# Reading nanobody substitutions against a MoaD family protein

A glycine at the very end of the chain is this target's signature: in MoaD proteins, it typically serves as the sulfur carrier. Our target is a MoaD family protein from Eubacteriales Family XIII. Incertae Sedis, possibly just one domain of it, and the binder is a 116-residue nanobody.

Target: MKIKYFAYYRQDTGRKSEELDLAPLTVLELLRYLGQRYGKRFSDRILYRGGEDINHQVIVLLNGRNIDFLQGNETIVQREDEVLLFPRIAGG

Starting nanobody: QVQLVESGGGLVQPGGRLRLSCAASGFTSTVAYMQWYRQSPGTERELVAAIFIGGGKPDYGDSVKGRFTISRDNAKTTVYLEMNSLKPEDTATYYCSALDEDEEYWGRGTQVTVSS

Co-folded model of the target and the binder:
């Protein structure tokens, strides 16, 4: 699966994108994996309540679709999928 | 720099129709994920519809599926929300949002009121 990082998530991870060889998993499970991979600062930005939930500040697109139109946290990411992570920046 | 301006809101009777517009300017990127949100007082924002400027199928929230249509113009500078079979529950401030490579942008909103 391919993960793309946007805005200050690029600084948190030190990269614009990466390819991961993971078995299919939920979006929430994927973000927990990424949080452990890149440390507490990134984990706190993308996760809520110690990893029980996705942080409302992150926008997740799966193959160009916002997961809020899918199954949210429980949306399944396949090996061939592309996941985009955007931070919500303070809105008007 | 980037500005989003919503228009087309108003007062309409149940069963009526409205067309909202979101005019975008100041983008330096050709890739944007355009979204419509709505919010009534005392509620959380609800994602209503979304479309990629670069292509792909539009998406809709369950509460509006079959009644609302999101589209874009050929120049990809304006996104529309055609709202049919309007209900009192659709009463809200409607916001346009754009995600580009670096930022999330918001408009100021346009009011839609559905009342008999």
């Amino acid at each position: 699966m391919k993960i793309k990082y946007f805005a200050y998530y690029r600084q948190d991870t030190g990269r614009k994108s990466e390819e991961l060889d993971l078995a299919p998993l939920t979006v929430l499970e994927l973000l927990r994996y990424l949080g452990q991979r890149y440390g507490k600062r990134f984990s706190d930005r993308i996760l809520y309540r110690g990893g029980e939930d996705i942080n409302h500040q992150v926008i997740v697109l799966l193959n160009g679709r916002n997961i809020d139109f899918l199954q949210g946290n429980e949306t399944i990411v396949q090996r061939e999928d592309e996941v985009l992570l955007f931070p919500r920046i303070a809105g008007g | 720099q980037v500005q989003l301006v919503e228009s087309g809101g108003g007062l309409v009777q149940p069963g009526g129709r409205l067309r909202l517009s979101c005019a975008a300017s100041g983008f330096t990127s050709t890739v944007a994920y355009m979204q419509w949100y709505r919010q009534s007082p005392g509620t959380e924002r609800e994602l209503v519809a979304a479309i990629f400027i670069g292509g792909g199928k539009p998406d809709y929230g369950d509460s509006v599926k079959g009644r609302f249509t999101i589209s874009r113009d050929n120049a990809k500078t304006t996104v529309y929300l055609e709202m049919n079979s309007l209900k009192p529950e659709d009463t809200a401030t409607y916001y346009c949002s754009a995600l580009d490579e670096d930022e999330e942008y918001w408009g100021r909103g346009t009011q839609v009121t559905v009342s008999s």

Every structure here, and every gain, loss or tie, is a computational estimate rather than a measurement. Numbering is sequential along each chain, without an antibody scheme. Each design is built on and compared with the reference, meaning the best design so far. Substitutions are always in the binder.

## D59→E

D59 is in CDR2, with no assignable contacts because the starting nanobody cannot be placed reliably on the target. With D59→E, predicted association is disfavored relative to the reference. The placement stays uncertain, leaving no structural explanation.

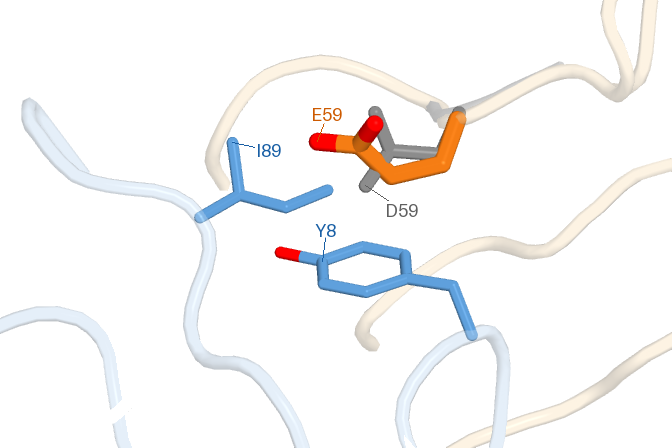
D59→E near target Y8 and I89, with the old binder overlaid on the new pose; close-ups show old side chains gray, new ones orange and target residues blue. Here and below, any dashes link polar atoms that lie close in one sampled model; some don't hold up in repeat predictions, and the text doesn't count them.

## Y33→F + D102→N + E104→R

These change one CDR1 aromatic and two CDR3 acids, all without known partners. The computed binder is likely looser than the reference. It still lacks a dependable pose, and no single substitution can be blamed.

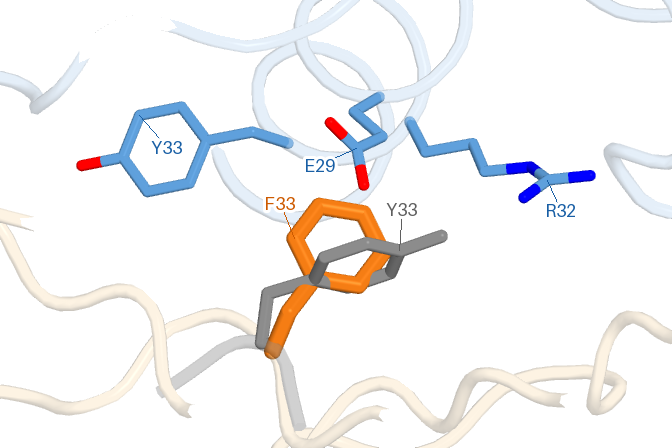
Binder Y33→F near the target's E29, R32 and Y33, with the old binder overlaid on the new pose.

## D102→E

This lengthens a CDR3 acid whose contacts are unknown. Predicted binding resembles that of the reference. The charge is unchanged, and the docking remains unresolved.

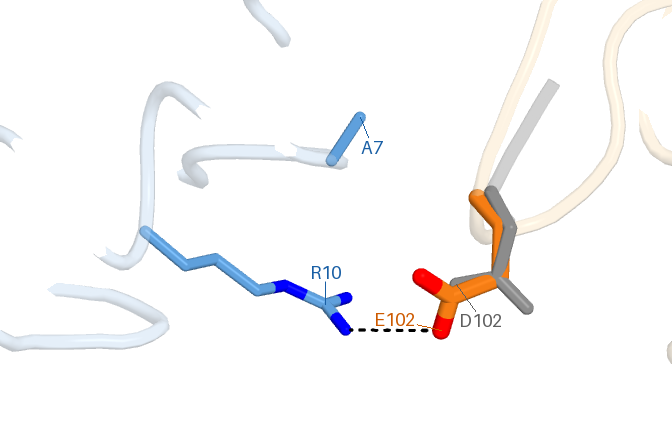
D102→E with target A7 and R10.

## Y33→V + D59→Y + E101→R

Each CDR takes one substitution, again with no established contacts. Modelled target binding is diminished. No trustworthy interface emerges to tell us why.

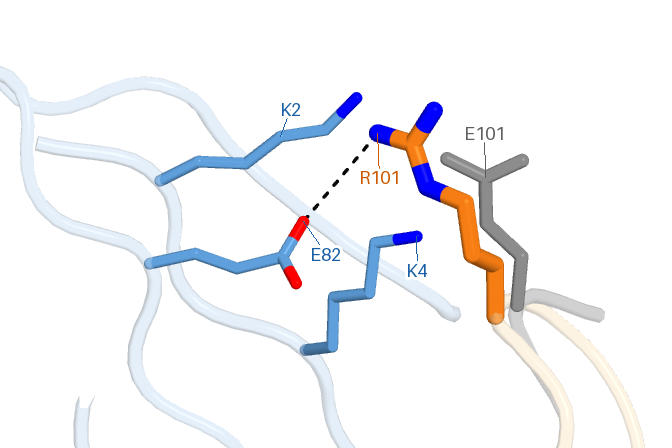
E101→R near target K2, K4 and E82, with the old binder overlaid on the new pose.

## F52→Y + K57→I + E103→A

F52 and K57 in CDR2 and E103 in CDR3 have no defined partners either. Together, the substitutions are a predicted improvement for binding, and this becomes the reference.

We now have a credible pose. Y52 grazes target L61, G64 and L84, A103 rests against target I89, and I57 makes no lasting contact. Trading two charges for nonpolar groups may suit this fairly hydrophobic surface, but the credit belongs to the set.

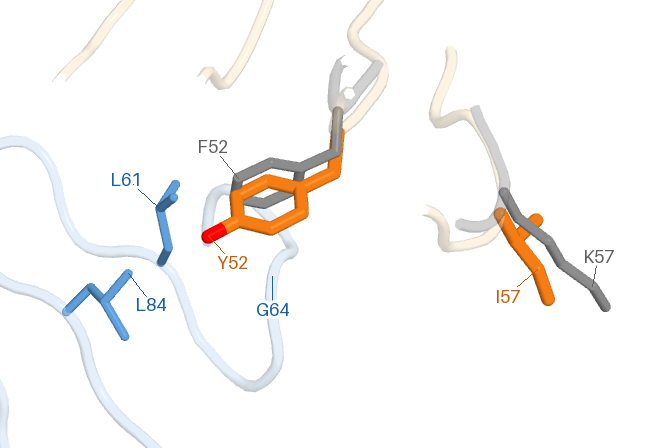
F52→Y and K57→I with target L61, G64 and L84.

## E101→L

E101 in CDR3 lies against target F6 and forms a backbone-to-backbone hydrogen bond with target A7. If the binder acquires leucine here, the complex is expected to be less stable. The pose becomes uncertain again, suggesting that hydrophobic bulk cannot replace the acid.

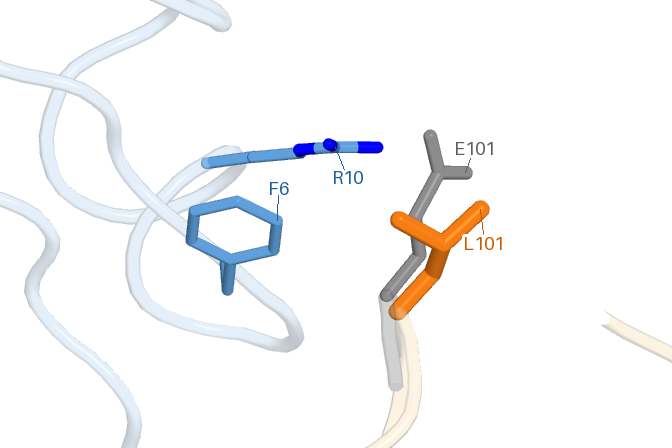
E101→L with target F6 and R10.

## A32→I

A32 in CDR1 has no consistent contact with the target. For the binder carrying A32→I, predicted association is strongly favored over the reference, so the substitution is carried forward.

I32 nestles against F6 and F86, two aromatics on the target's strands. The larger, branched side chain probably fills space that alanine leaves empty. Binder E104 also gains a backbone-to-backbone hydrogen bond with target I89.

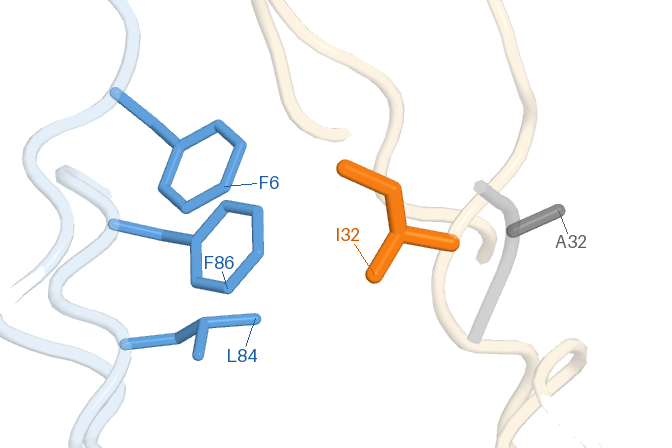
A32→I with target F6, L84 and F86.

## Y33→F

Y33 in CDR1 contacts target L61 and N66 and hydrogen-bonds to the N66 backbone. The computed Y33→F binder is likely far looser than the reference.

F33 keeps both packing contacts but loses the hydrogen bond, and binder D59 no longer leans on target R65. Since only a hydroxyl is removed, that group appears to anchor this part of the interface.

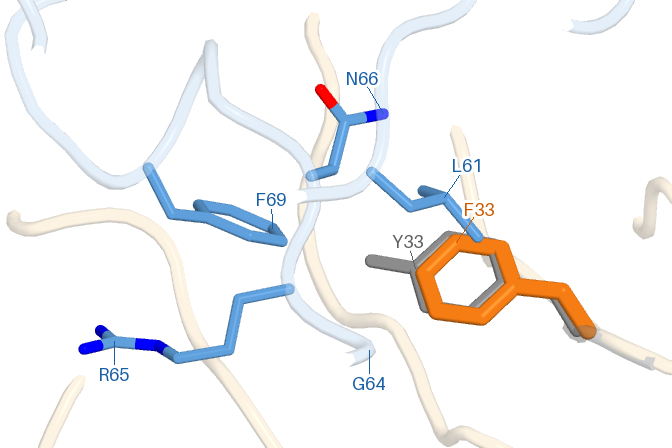
Y33→F with target L61, G64, R65, N66 and F69.

## E101→L on the I32 background

In this reference, E101 forms a salt bridge with target R10 alongside its F6 contact and A7 backbone bond. Predicted binding by the leucine variant trails the reference by a wide margin.

L101 retains the F6 and A7 interactions but cannot pair with R10. That points to the negative charge as the missing ingredient.

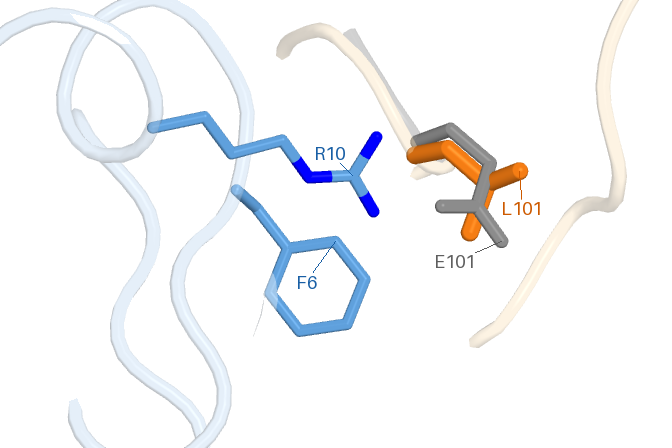
E101→L with target F6 and R10.

## I32→L + A50→R + Y52→F

I32 touches target F6 and F86, while in CDR2, A50 meets target F69 and Y52 meets target L61 and G64. In this triple mutant, modelled binding is greatly diminished.

The nanobody docks differently. L32 still reaches F6 and F86, but R50 only brushes target R88 and I89, and F52 moves to target I59 and R88. Arginine may be too large for alanine's place, though these effects cannot be separated.

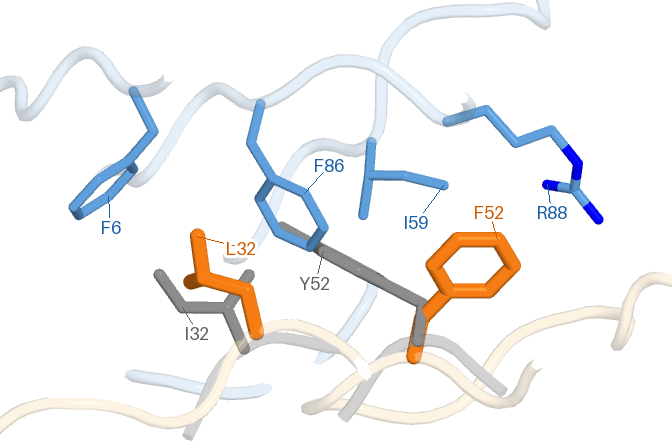
Y52→F and I32→L with target F6, I59, F86 and R88, with the old binder overlaid on the new pose.

## I32→R

I32 bridges target F6 and F86. Introducing arginine is a predicted setback for binding. R32 keeps F86 but loses F6, so a long, charged side chain seems a poorer match for this aromatic patch than a compact, nonpolar one.

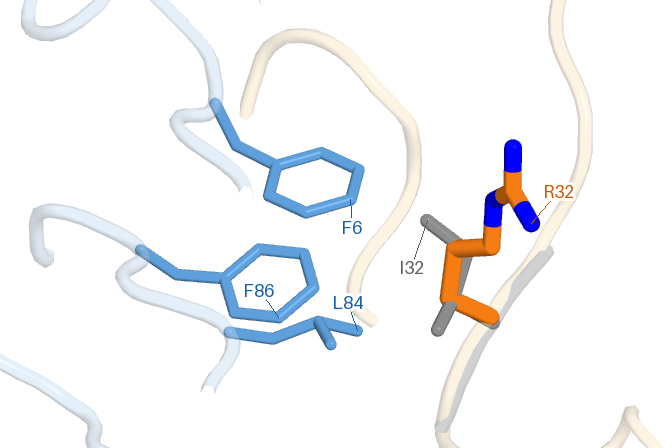
I32→R with target F6, L84 and F86.

## Y52→V

Y52 lies across target L61 and G64. With valine there, the complex is expected to be much less stable. V52 touches only G64, and binder D59 loses its contact with target R65. Valine probably lacks the reach to cover this surface and support the neighboring contacts.

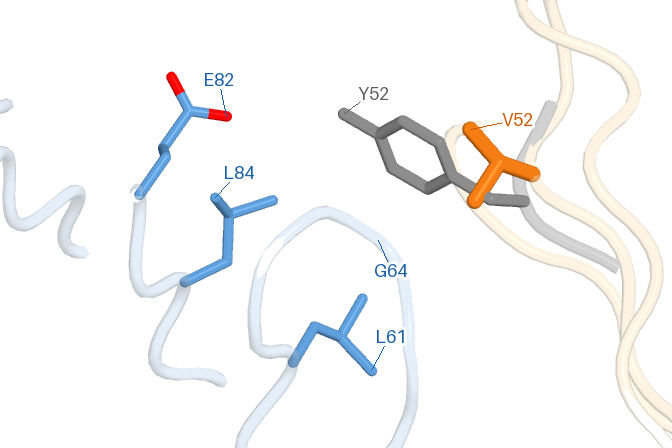
Y52→V with target L61, G64, E82 and L84.

## A50→P

A50 sits against F69, on a target helix. For the proline variant, predicted association is disfavored relative to the reference.

P50 still meets F69, but binder Y33 loses both its packing and its hydrogen bond with target N66, and binder Q35 loses its hydrogen bond to N66 too. Proline's constrained backbone may disturb the surface that holds these residues in place.

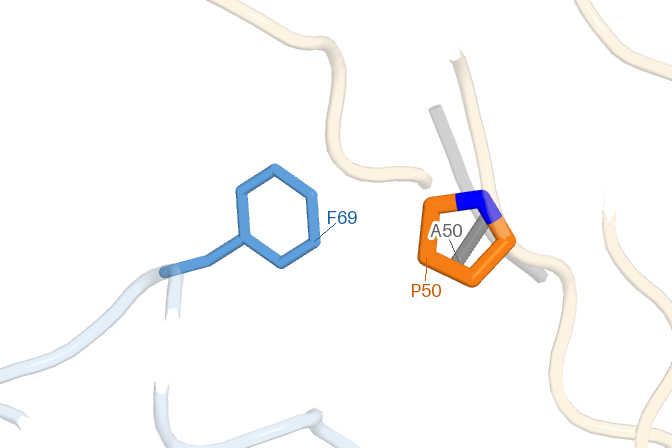
A50→P with target F69.

## Y33→P + Y52→N + E101→K

Y33 engages target L61 and N66, Y52 covers target L61 and G64, and E101 binds target F6, A7 and R10. The computed binder is likely much looser than the reference.

No reliable pose survives. Removing both aromatic rings and putting a positive charge at R10's partner position could all contribute.

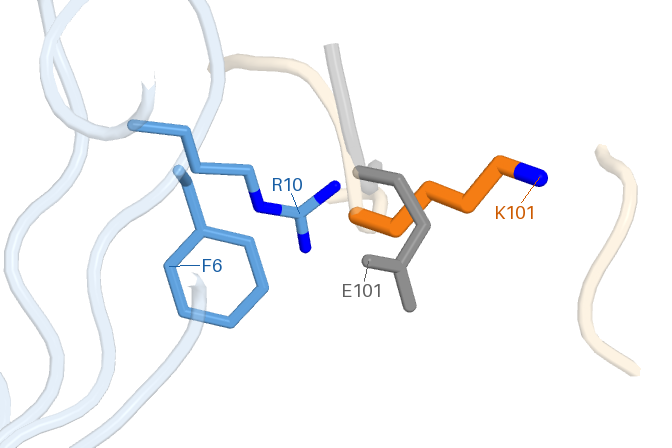
E101→K with target F6 and R10.

## E101→D

E101 supplies the F6 contact, A7 backbone bond and R10 salt bridge on the target. Predicted binding by the aspartate variant resembles the reference, which keeps E101. D101 maintains all three interactions, so charge appears to matter more than exact length.

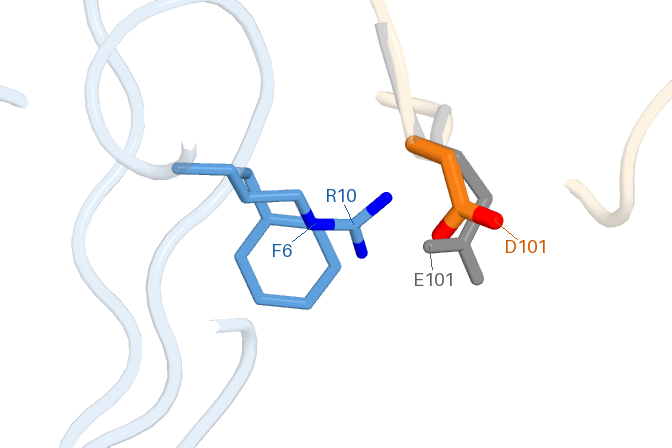
E101→D with target F6 and R10.

## D102→K

D102 in CDR3 only skims target A7 and I89. With the charge reversed, modelled binding is preserved, and the reference is unchanged. K102 makes the same glancing contacts, which suggests that this side chain, unlike its neighbor at 101, contributes little.

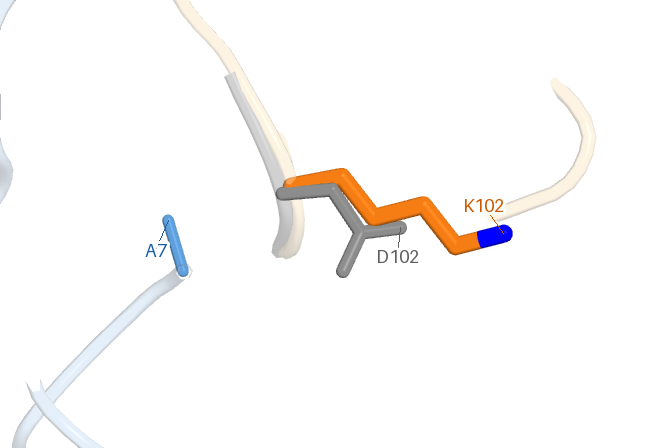
D102→K with target A7.

## G55→K

G55 in CDR2 has no persistent target contact. Introduced here, lysine is a predicted improvement for binding and joins the reference. K55 has no persistent partner either, so the contacts do not explain the gain.

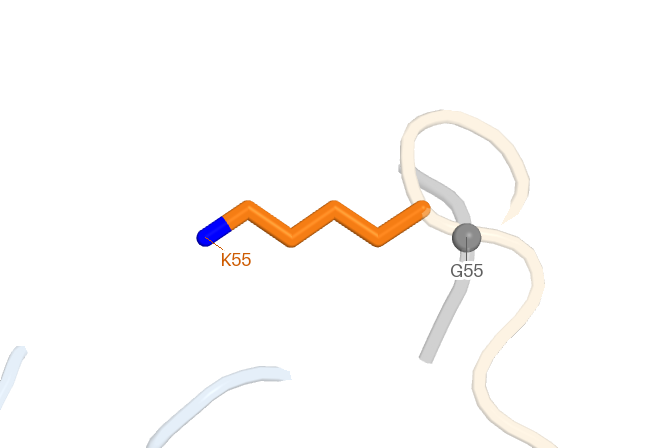
G55→K, with no target residue close enough to draw.

## V31→I

V31 in CDR1 makes no stable contact with the target. With isoleucine, the complex is expected to be about as stable as before, and V31 stays. I31 also fails to engage the target, so the extra carbon apparently adds little.

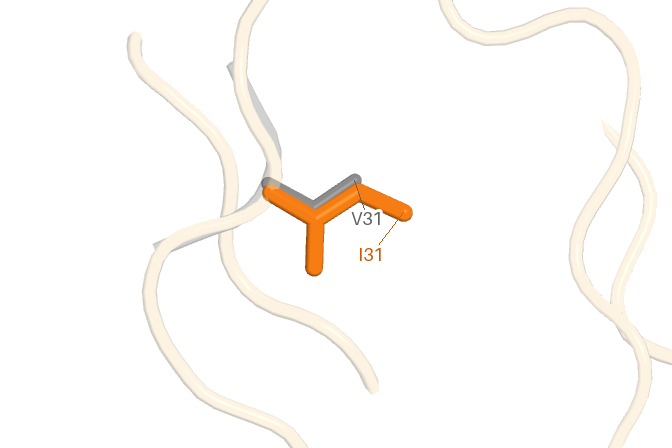
V31→I, with no target residue near enough to show.

## What this target wants from a binder

The best design carries A32→I + F52→Y + G55→K + K57→I + E103→A. It has a confidently modelled interface and is predicted to bind far better than the start.

Final nanobody: QVQLVESGGGLVQPGGRLRLSCAASGFTSTVIYMQWYRQSPGTERELVAAIYIGKGIPDYGDSVKGRFTISRDNAKTTVYLEMNSLKPEDTATYYCSALDEDAEYWGRGTQVTVSS

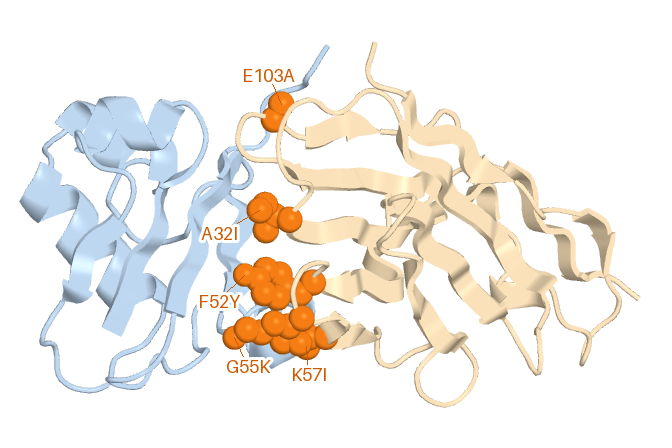
The final complex, with the target pale blue, the binder pale orange and side chains that differ from the start as orange spheres.

The predictions favor a branched hydrophobic residue at binder position 32, against target F6 and F86. They favor tyrosine at 33 for its hydrogen bond to the target's N66 backbone, and an acid at 101, either E or D, opposite target R10. Tyrosine is preferred over valine at 52, although its only target contact in the final model is G64. At 50, alanine is the best tested partner for target F69.

Other contacts appear in the model but are not tested individually in this pose. Binder Q35 hydrogen-bonds to target N66, framework L47 touches target N66 and F69, and D59 forms a salt bridge with target R65. Binder L99 covers target I59 and F86. Along the target's tail, R88 takes a hydrogen bond from framework Y37 and a salt bridge from binder E104, whose backbone also pairs with target I89 and G91. Binder A103 and Y105 rest against those two residues, respectively.

Binder positions 31 and 102 tolerate the single substitutions tried, and lysine at 55 is favored for unclear reasons. The predictions argue against arginine at 32, losing the hydroxyl at 33, proline at 50, shrinking 52 to valine, and removing the negative charge at 101.